# Mutating an antibody Fv against a divergent AAA domain protein

The target was a divergent AAA domain protein from Bacillota.

Target sequence (residues cited without a prefix): MVDDVYKEVIAFANTNGGVIYIGYDNNGNSIGIDDVDATYTRLTNGIRDAISPDVTMFVHYTLQENKTIRVDVKEGSYKPYYLKTKGLKPSGVYVRQGASLAQA

Starting Fv (heavy chain H: and light chain L:, each numbered sequentially): VH: EVQLVESGGGLVQPGGSLRLSCAASGFTFSDYWIHWVRQAPGKGLEWVARIDPIMGNTRYADSVKGRFTISADTSKNTAYLQMNSLRAEDTAVYYCSRSKVFYVRRLDVWGQGTLVTVSS VL: DIQMTQSPSSLSASVGDRVTITCRASQDVNLNVAWYQQKPGKAPKLLIYSASNLQSGVPSRFSGSRSGTDFTLTISSLQPEDFATYYCQQNYQSPYTFGQGTKVEIK

The two are predicted to dock like this:
Amino acid sequence: MVDDVYKEVIAFANTNGGVIYIGYDNNGNSIGIDDVDATYTRLTNGIRDAISPDVTMFVHYTLQENKTIRVDVKEGSYKPYYLKTKGLKPSGVYVRQGASLAQA
Amino acid sequence: EVQLVESGGGLVQPGGSLRLSCAASGFTFSDYWIHWVRQAPGKGLEWVARIDPIMGNTRYADSVKGRFTISADTSKNTAYLQMNSLRAEDTAVYYCSRSKVFYVRRLDVWGQGTLVTVSS
Amino acid sequence: DIQMTQSPSSLSASVGDRVTITCRASQDVNLNVAWYQQKPGKAPKLLIYSASNLQSGVPSRFSGSRSGTDFTLTISSLQPEDFATYYCQQNYQSPYTFGQGTKVEIK
Repeated sequence: MVDDVYKEVIAFANTNGGVIYIGYDNNGNSIGIDDVDATYTRLTNGIRDAISPDVTMFVHYTLQENKTIRVDVKEGSYKPYYLKTKGLKPSGVYVRQGASLAQA
Repeated sequence: EVQLVESGGGLVQPGGSLRLSCAASGFTFSDYWIHWVRQAPGKGLEWVARIDPIMGNTRYADSVKGRFTISADTSKNTAYLQMNSLRAEDTAVYYCSRSKVFYVRRLDVWGQGTLVTVSS
Repeated sequence: DIQMTQSPSSLSASVGDRVTITCRASQDVNLNVAWYQQKPGKAPKLLIYSASNLQSGVPSRFSGSRSGTDFTLTISSLQPEDFATYYCQQNYQSPYTFGQGTKVEIK
């Protein structure tokens, strides 16, 4: 599982929301995603299936013309959000501290 | 430690078949596309195929389309390359490698390779 | 298919030399080029990804750059362990083609 993306969604849903970009390098340059349609489907299914409570009402996906994916995450209404595989405990709950990801 | 180990290489006659395995350990197998890359003796690298183990979608080089099939078994953390209708030009060391899904930009870990020899 | 034309095919250099290897893509690949090092009898090792990003554990004497469809691997001061064959690869779209390689030899 690509837990890092799911952890970012959880952290934003548990805090004030935010935006995740898929297909960019560490310097912010667009590099794109090969097989972007299949990757989009895997991402949307993965976020729905990996996170509890249901986060889908708070996540919006945009498949962009440059073969990248923008993921807009709103602040969730049913905090705390967590990874289903870890359960509702500190190791499965994530928050943002400024620009940093932290376990709760 | 993150590791990929190829197996199944050997000597085979033209027109024959062989199945290679790529056993993965030390990482979440389903987070990665698995690739096969081959290298003929004294020659450069040639990308062969890749698979998304979760979605099952595949891509192939033109030189192997219709003859080779890549597959994966996530319960065994293993990818396979079924090679049919083998030709002399398929003689190579076959490496497996990985690239991370969502951030596909590099083959960061490689196995040691397995030799396939296609000869009469 | 995207062709990756690598030059030179071989070069001779001394320890301490600056070495430059180039790779030209036949069409735009954005930044989607990686560079690999391969020593005889060994698997390739990733050096550079996304044209200019240094892989973890790779010495800082290695660098990569892009100008349009021309990509460059530079070794700022060649070391004894750098005598190897170097490959570029585009990973913009399948098939993810490699350049033909550049063998770096002792002068």

All structures, and all judgments of whether a mutation strengthened, weakened or maintained binding, came from computation rather than measurement.

1. The first design carried H:Asn57Asp, in CDR-H2, where the asparagine formed a hydrogen bond with Asp35 in a target loop. It ranked lower than the starting Fv, which remained the reference, the best design so far. The mutant could not be placed on the target with confidence, so its contacts were unknown. Aspartate has nearly the shape of asparagine, but it exchanges a hydrogen-bond donor for a negative charge, which Asp35 would probably repel.

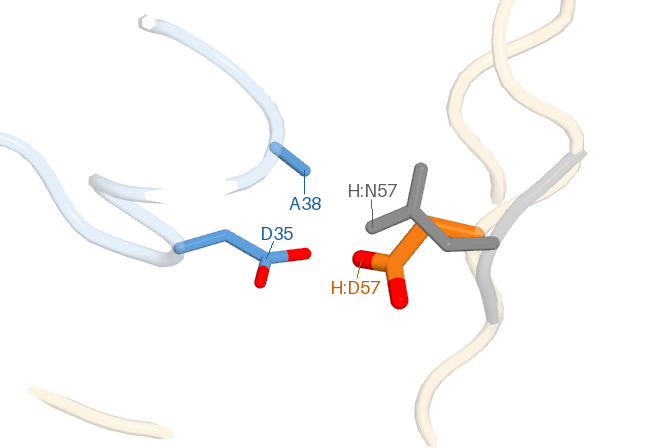
H:Asn57Asp superimposed on the reference pose near Asp35 and Ala38, with the old side chain in gray, the new one in orange and target residues in blue. Here and below, any dashes link polar atoms that lie close in one sampled model; the text follows the consensus of the predictions, so the two can differ.

2. H:Ser99Arg altered a CDR-H3 serine that had no consistent contact with the target. Predicted affinity was higher, and this design became the reference. The arginine lay against Asp34 and formed a salt bridge with it, while H:Arg105 gained a hydrogen bond to the backbone of Ile31. A long, positively charged side chain seemed to suit this position because it could reach a carboxylate that serine could not.

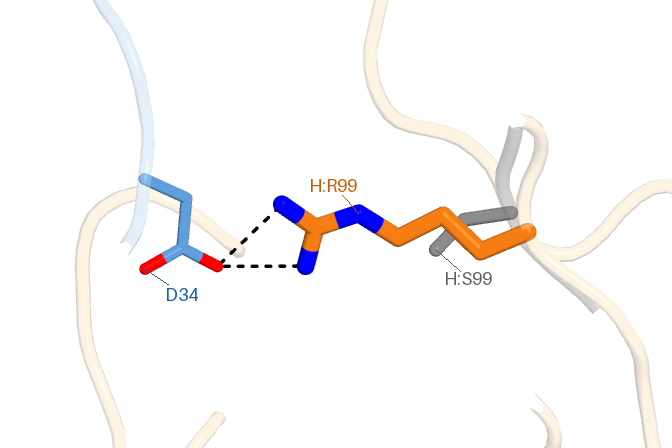
H:Ser99Arg, shown with Asp34 of the target.

3. In CDR-H3, H:Val104 rested against the target loop residues Asp25 and Ile31. The mutation H:Val104Ile left predicted affinity about the same and was not kept. Isoleucine touched the same residues as valine. The site apparently had room for an extra methylene group but offered it little additional surface to bury.

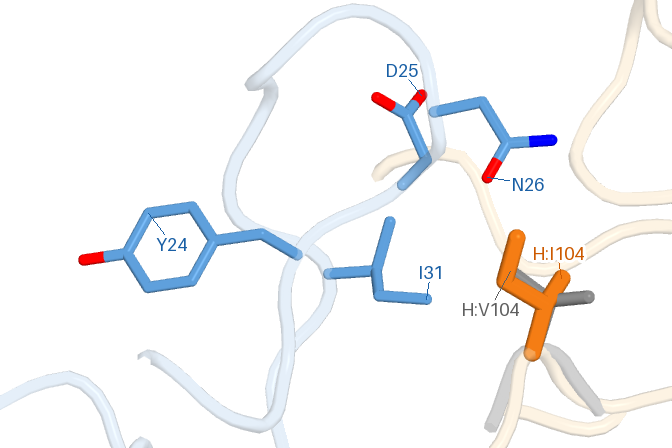
H:Val104Ile beside target residues Tyr24, Asp25, Asn26 and Ile31.

4. The next mutation, H:Lys100Tyr, replaced a CDR-H3 lysine that lay against Met1 at the target's N-terminus. The design was predicted to bind worse, and lysine was retained. Tyrosine made a hydrogen bond to the backbone of Asp3, and neighboring H:Arg99 lost its close packing with Asp34. With Asp3 and Asp4 nearby, a flexible, positive side chain may have fitted this region better than a neutral ring, even one that found a new hydrogen bond.

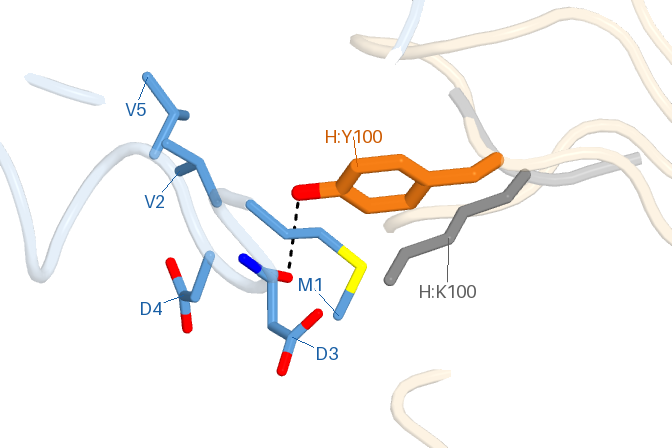
H:Lys100Tyr with the target segment from Met1 to Val5.

5. H:Ser30Ala removed the hydroxyl from a CDR-H1 residue whose backbone was hydrogen-bonded to Arg42, in a target helix. The design ranked about level with the reference, which was left unchanged. Alanine made the same hydrogen bond. Because the interaction used the antibody's main chain, the serine hydroxyl was probably contributing little.

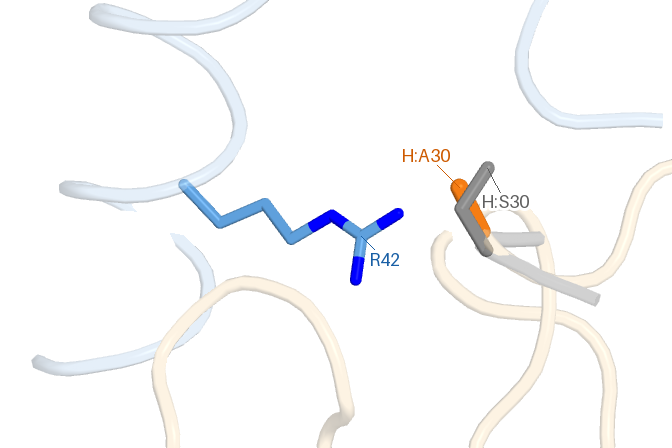
H:Ser30Ala and the target's Arg42.

6. In CDR-L3, L:Tyr92 only grazed Asp34 and Lys67. The design carrying L:Tyr92Ser was predicted to bind better and became the reference, now with H:Ser99Arg + L:Tyr92Ser. Serine kept a marginal contact with Asp34 and no longer reached Lys67. The contacts did not explain the gain, although removing a bulky ring from the rim of the interface might have let the surrounding loops settle more comfortably.

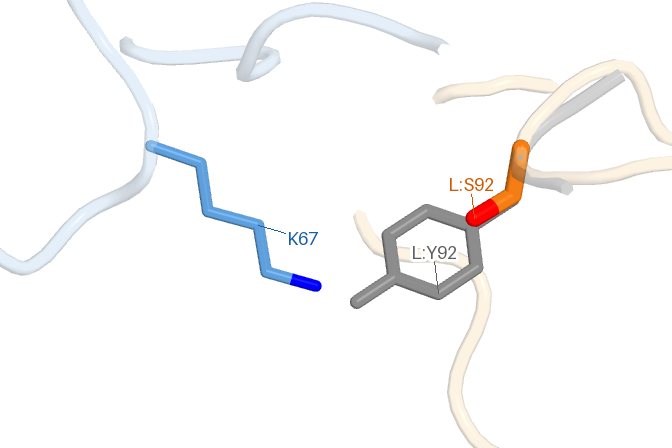
L:Tyr92Ser, drawn with target residue Lys67.

7. H:Arg59Val changed a CDR-H2 arginine that formed a salt bridge with Asp35. Predicted affinity was lower, so the arginine stayed. Valine had no lasting contact with the target, and elsewhere H:Tyr103 lost a hydrogen bond to Asn26. The missing salt bridge was the most direct explanation, since a short hydrocarbon side chain could neither reach Asp35 nor balance its charge. As in design 1, making the surroundings of Asp35 less positive appeared unfavorable.

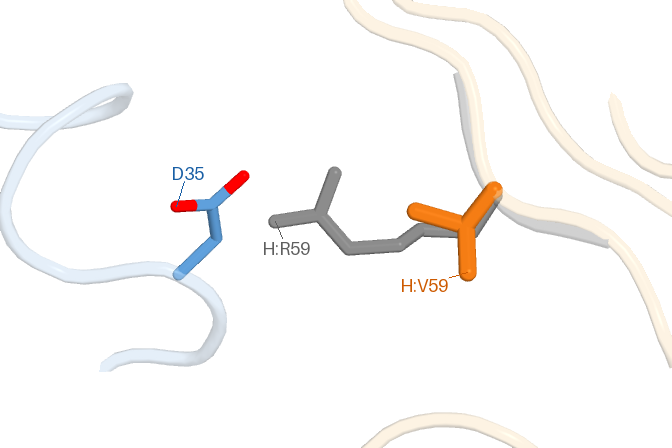
H:Arg59Val near Asp35 of the target.

8. The ring of H:Phe102, in CDR-H3, nestled among Val5, Thr39, Arg42 and Leu43, all in target helices. With H:Phe102Leu the design ranked lower and was set aside. Leucine still touched Thr39 and Leu43, but contacted Val2 and Ile22 in place of Val5 and Arg42. Nearby, H:Tyr103 gained contact with Val5 and lost its hydrogen bond to Asn26, while H:Lys100 lost contact with Asp3. Hydrophobicity alone seemed insufficient here: the broader aromatic ring probably filled the space better and offered a flat face to Arg42.

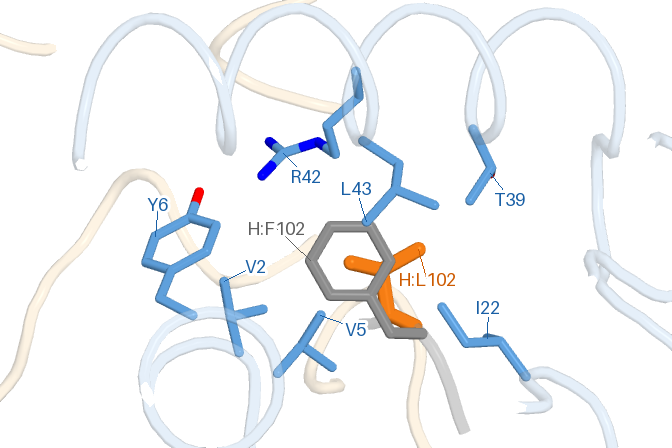
H:Phe102Leu among target residues Val2, Val5, Tyr6, Ile22, Thr39, Arg42 and Leu43.

9. H:Tyr103Phe removed the hydroxyl from the adjacent CDR-H3 residue, which touched Met1 and Val2 and was hydrogen-bonded to Asn26. Predicted affinity was essentially unchanged, and tyrosine was kept. Phenylalanine sat against Val5 instead, and H:Lys100 lost contact with Asp3. The bond to Asn26 thus appeared dispensable, perhaps because the ring could find other nonpolar surface. This also suggested that its loss was not the main problem in designs 7 and 8.

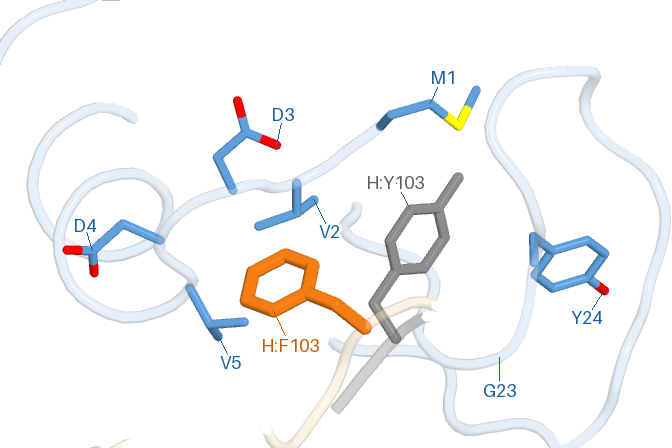
H:Tyr103Phe with target residues Met1 to Val5, Gly23 and Tyr24.

10. H:Arg105, also in CDR-H3, formed hydrogen bonds to the backbone of Ile31 and Gly32 and ran alongside Ile33 and Asp34. The H:Arg105Ser design was predicted to bind worse and did not replace the reference. Serine kept only the contact with Asp34. Packing shifted elsewhere too: H:Asp31 gained Val2, H:Trp33 exchanged Asp34 for Ala38, H:Met55 exchanged Thr41 for Asn45, and H:Arg99 fitted less closely against Asp34. Arginine probably mattered because its length and guanidinium group let it donate hydrogen bonds along the loop backbone while placing positive charge near Asp34.

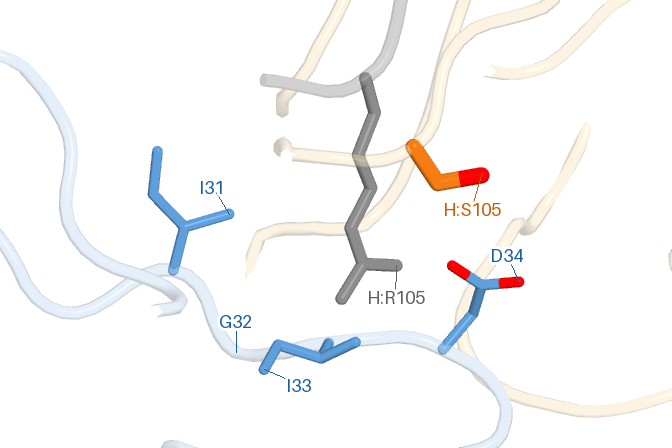
H:Arg105Ser beside the target loop from Ile31 to Asp34.

11. L:Tyr96Trp exchanged one aromatic residue for another in CDR-L3, where tyrosine both leaned on Asp34 and formed a hydrogen bond with it. The design ranked far higher and became the reference, carrying H:Ser99Arg + L:Tyr92Ser + L:Tyr96Trp. Tryptophan preserved both interactions, and the visible changes lay in the heavy chain. H:Trp33 moved from Asp34 to Ala38, and H:Asp31 met Val2 while coming close to the like-charged Asp3. H:Asp52 and H:Arg99 lost packing against Arg42 and Asp34, respectively, but kept their salt bridges. These shifts did not readily account for so large a gain. The larger indole may have filled the space by Asp34 better while still donating a hydrogen bond through its NH group.

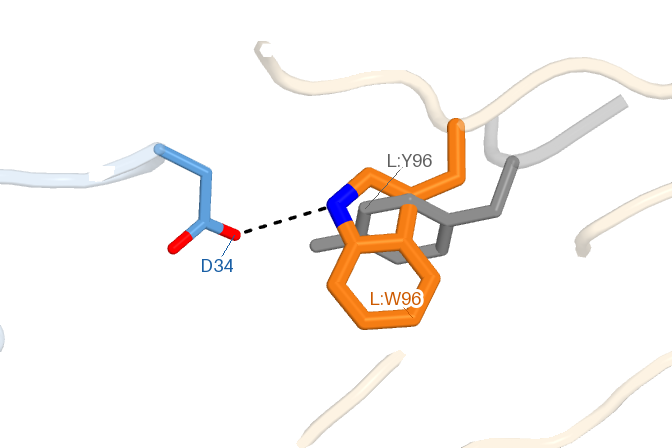
L:Tyr96Trp, shown with the target's Asp34.

12. In CDR-H3, H:Val101 made a nonpolar contact with Val2. H:Val101Thr gave a much lower predicted affinity and was discarded. Threonine still touched Val2, but H:Lys100 lost contact with Met1 and H:Trp33 with Thr39. Meanwhile, H:Asp52 regained its packing with Arg42, and H:Asp31 was no longer close to Asp3. Valine and threonine are similar in shape, so the likely cause was polarity: a hydroxyl pressed against a hydrophobic surface gives up water without gaining a partner.

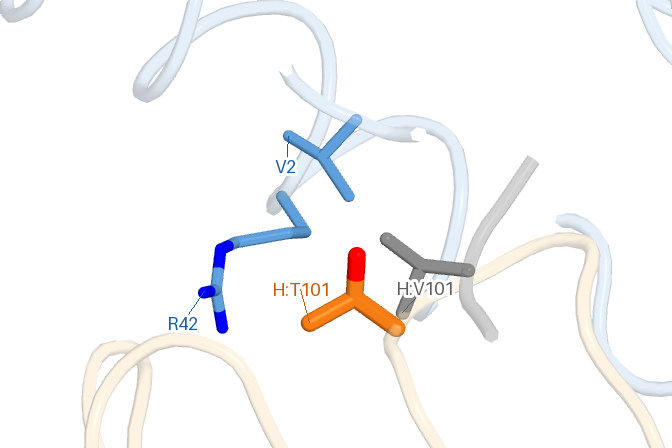
H:Val101Thr with target residues Val2 and Arg42.

13. H:Asp52His replaced the CDR-H2 aspartate that formed a salt bridge with Arg42. This design was predicted to bind far worse, and the reference was retained. No reliable model of the complex emerged, so new contacts could not be assigned. Histidine is bulkier than aspartate and lacks its negative charge, and it presumably left Arg42 without a counter-ion in a region already crowded by H:Ile54 and H:Met55.

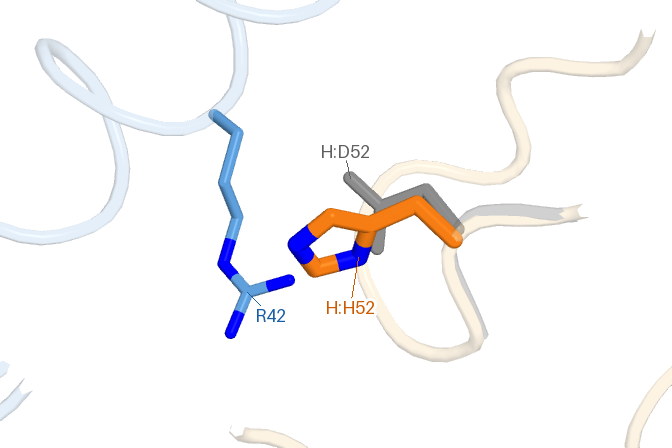
H:Asp52His superimposed on the reference pose near the target's Arg42.

14. In CDR-L1, L:Asn32 formed a hydrogen bond to the backbone of Ile31. The L:Asn32Lys design ranked far lower and was not carried forward. Its position on the target was too uncertain for contacts to be read. The short amide of asparagine probably matched the distance to the backbone in a way that a longer side chain could not, and lysine may have added the cost of confining a charge there.

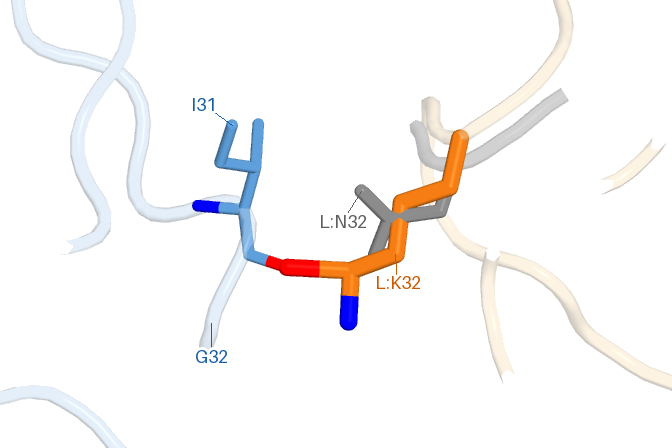
L:Asn32Lys beside target residues Ile31 and Gly32.

15. H:Trp33His changed a CDR-H1 tryptophan that covered Ala38 and Thr39 on a target helix. Predicted affinity was lower, and tryptophan remained. Histidine made no persistent contact with the target. Although H:Val101 gained contact with Arg42, packing was lost between H:Met55 and Asn45, H:Asn57 and Ala38, and L:Trp96 and Asp34. The smaller, more polar ring apparently could not span the gap to the helix, and it may have given the surrounding residues less support.

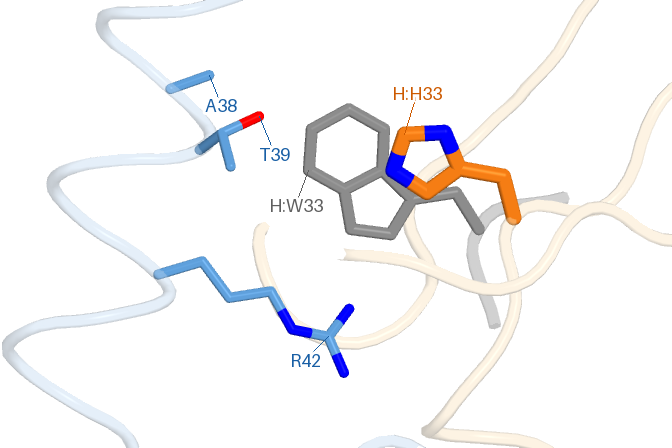
H:Trp33His near target residues Ala38, Thr39 and Arg42.

16. L:Asn32Met placed an uncharged, flexible side chain at the CDR-L1 position where asparagine was hydrogen-bonded to the Ile31 backbone. The design was predicted to bind worse, leaving the reference in place. Methionine lay against Ile31 without forming the hydrogen bond. L:Asn30 lost contact with Ile31, H:Phe102 lost contact with Ile22, and H:Tyr103 lost a hydrogen bond to the Met1 backbone, while H:Val101 gained contact with Arg42. Methionine was less damaging than lysine, but together the two mutations suggested that this position favored a compact polar group able to pair with the backbone.

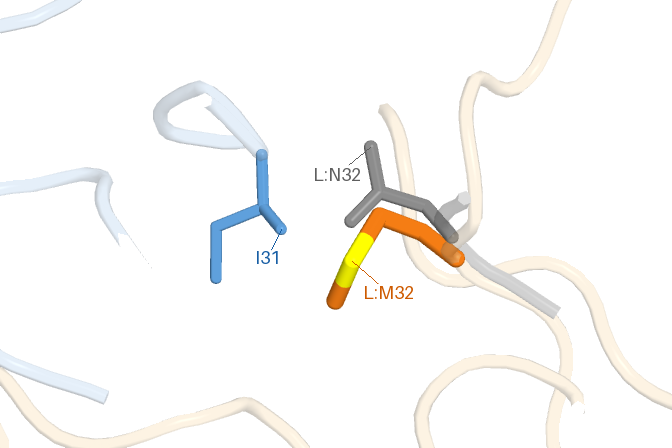
L:Asn32Met and the target's Ile31.

The best overall was design 11, H:Ser99Arg + L:Tyr92Ser + L:Tyr96Trp, which was predicted to bind far better than the starting Fv and had a confidently modelled interface.

Final sequence: VH: EVQLVESGGGLVQPGGSLRLSCAASGFTFSDYWIHWVRQAPGKGLEWVARIDPIMGNTRYADSVKGRFTISADTSKNTAYLQMNSLRAEDTAVYYCSRRKVFYVRRLDVWGQGTLVTVSS VL: DIQMTQSPSSLSASVGDRVTITCRASQDVNLNVAWYQQKPGKAPKLLIYSASNLQSGVPSRFSGSRSGTDFTLTISSLQPEDFATYYCQQNSQSPWTFGQGTKVEIK

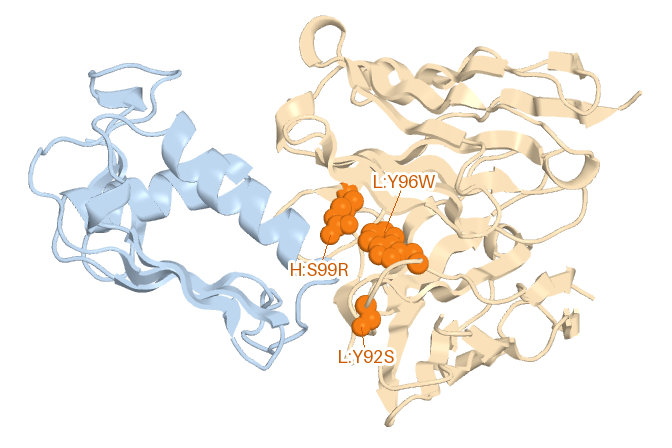
The whole final complex, with the target in pale blue, the Fv in pale orange and the side chains that differ from the start as orange spheres.

Against this target, the predictions favored complementary charges at the polar sites. The acidic pair Asp34 and Asp35 was best met by arginines at H:99, H:105 and H:59, with tryptophan at L:96 and a neutral amide at H:57. H:Arg50 also paired with Asp35, although it was never varied. Arg42 called for an acidic partner at H:52, the acidic N-terminal region suited lysine at H:100, and the backbone of Ile31 suited asparagine at L:32.

On the nonpolar surfaces, the predictions favored phenylalanine at H:102 between the helices, valine at H:101 against Val2, and the large ring of tryptophan at H:33 over Ala38 and Thr39. Serine was preferred to tyrosine at the peripheral L:92, while H:30, H:103 and H:104 tolerated conservative mutations. The changes they disfavored were adding negative charge beside Asp35, removing the partners of Asp35 or Arg42, shortening H:Arg105, shrinking the aromatic residues at H:33 and H:102, introducing a hydroxyl at H:101, and putting a long side chain at L:32.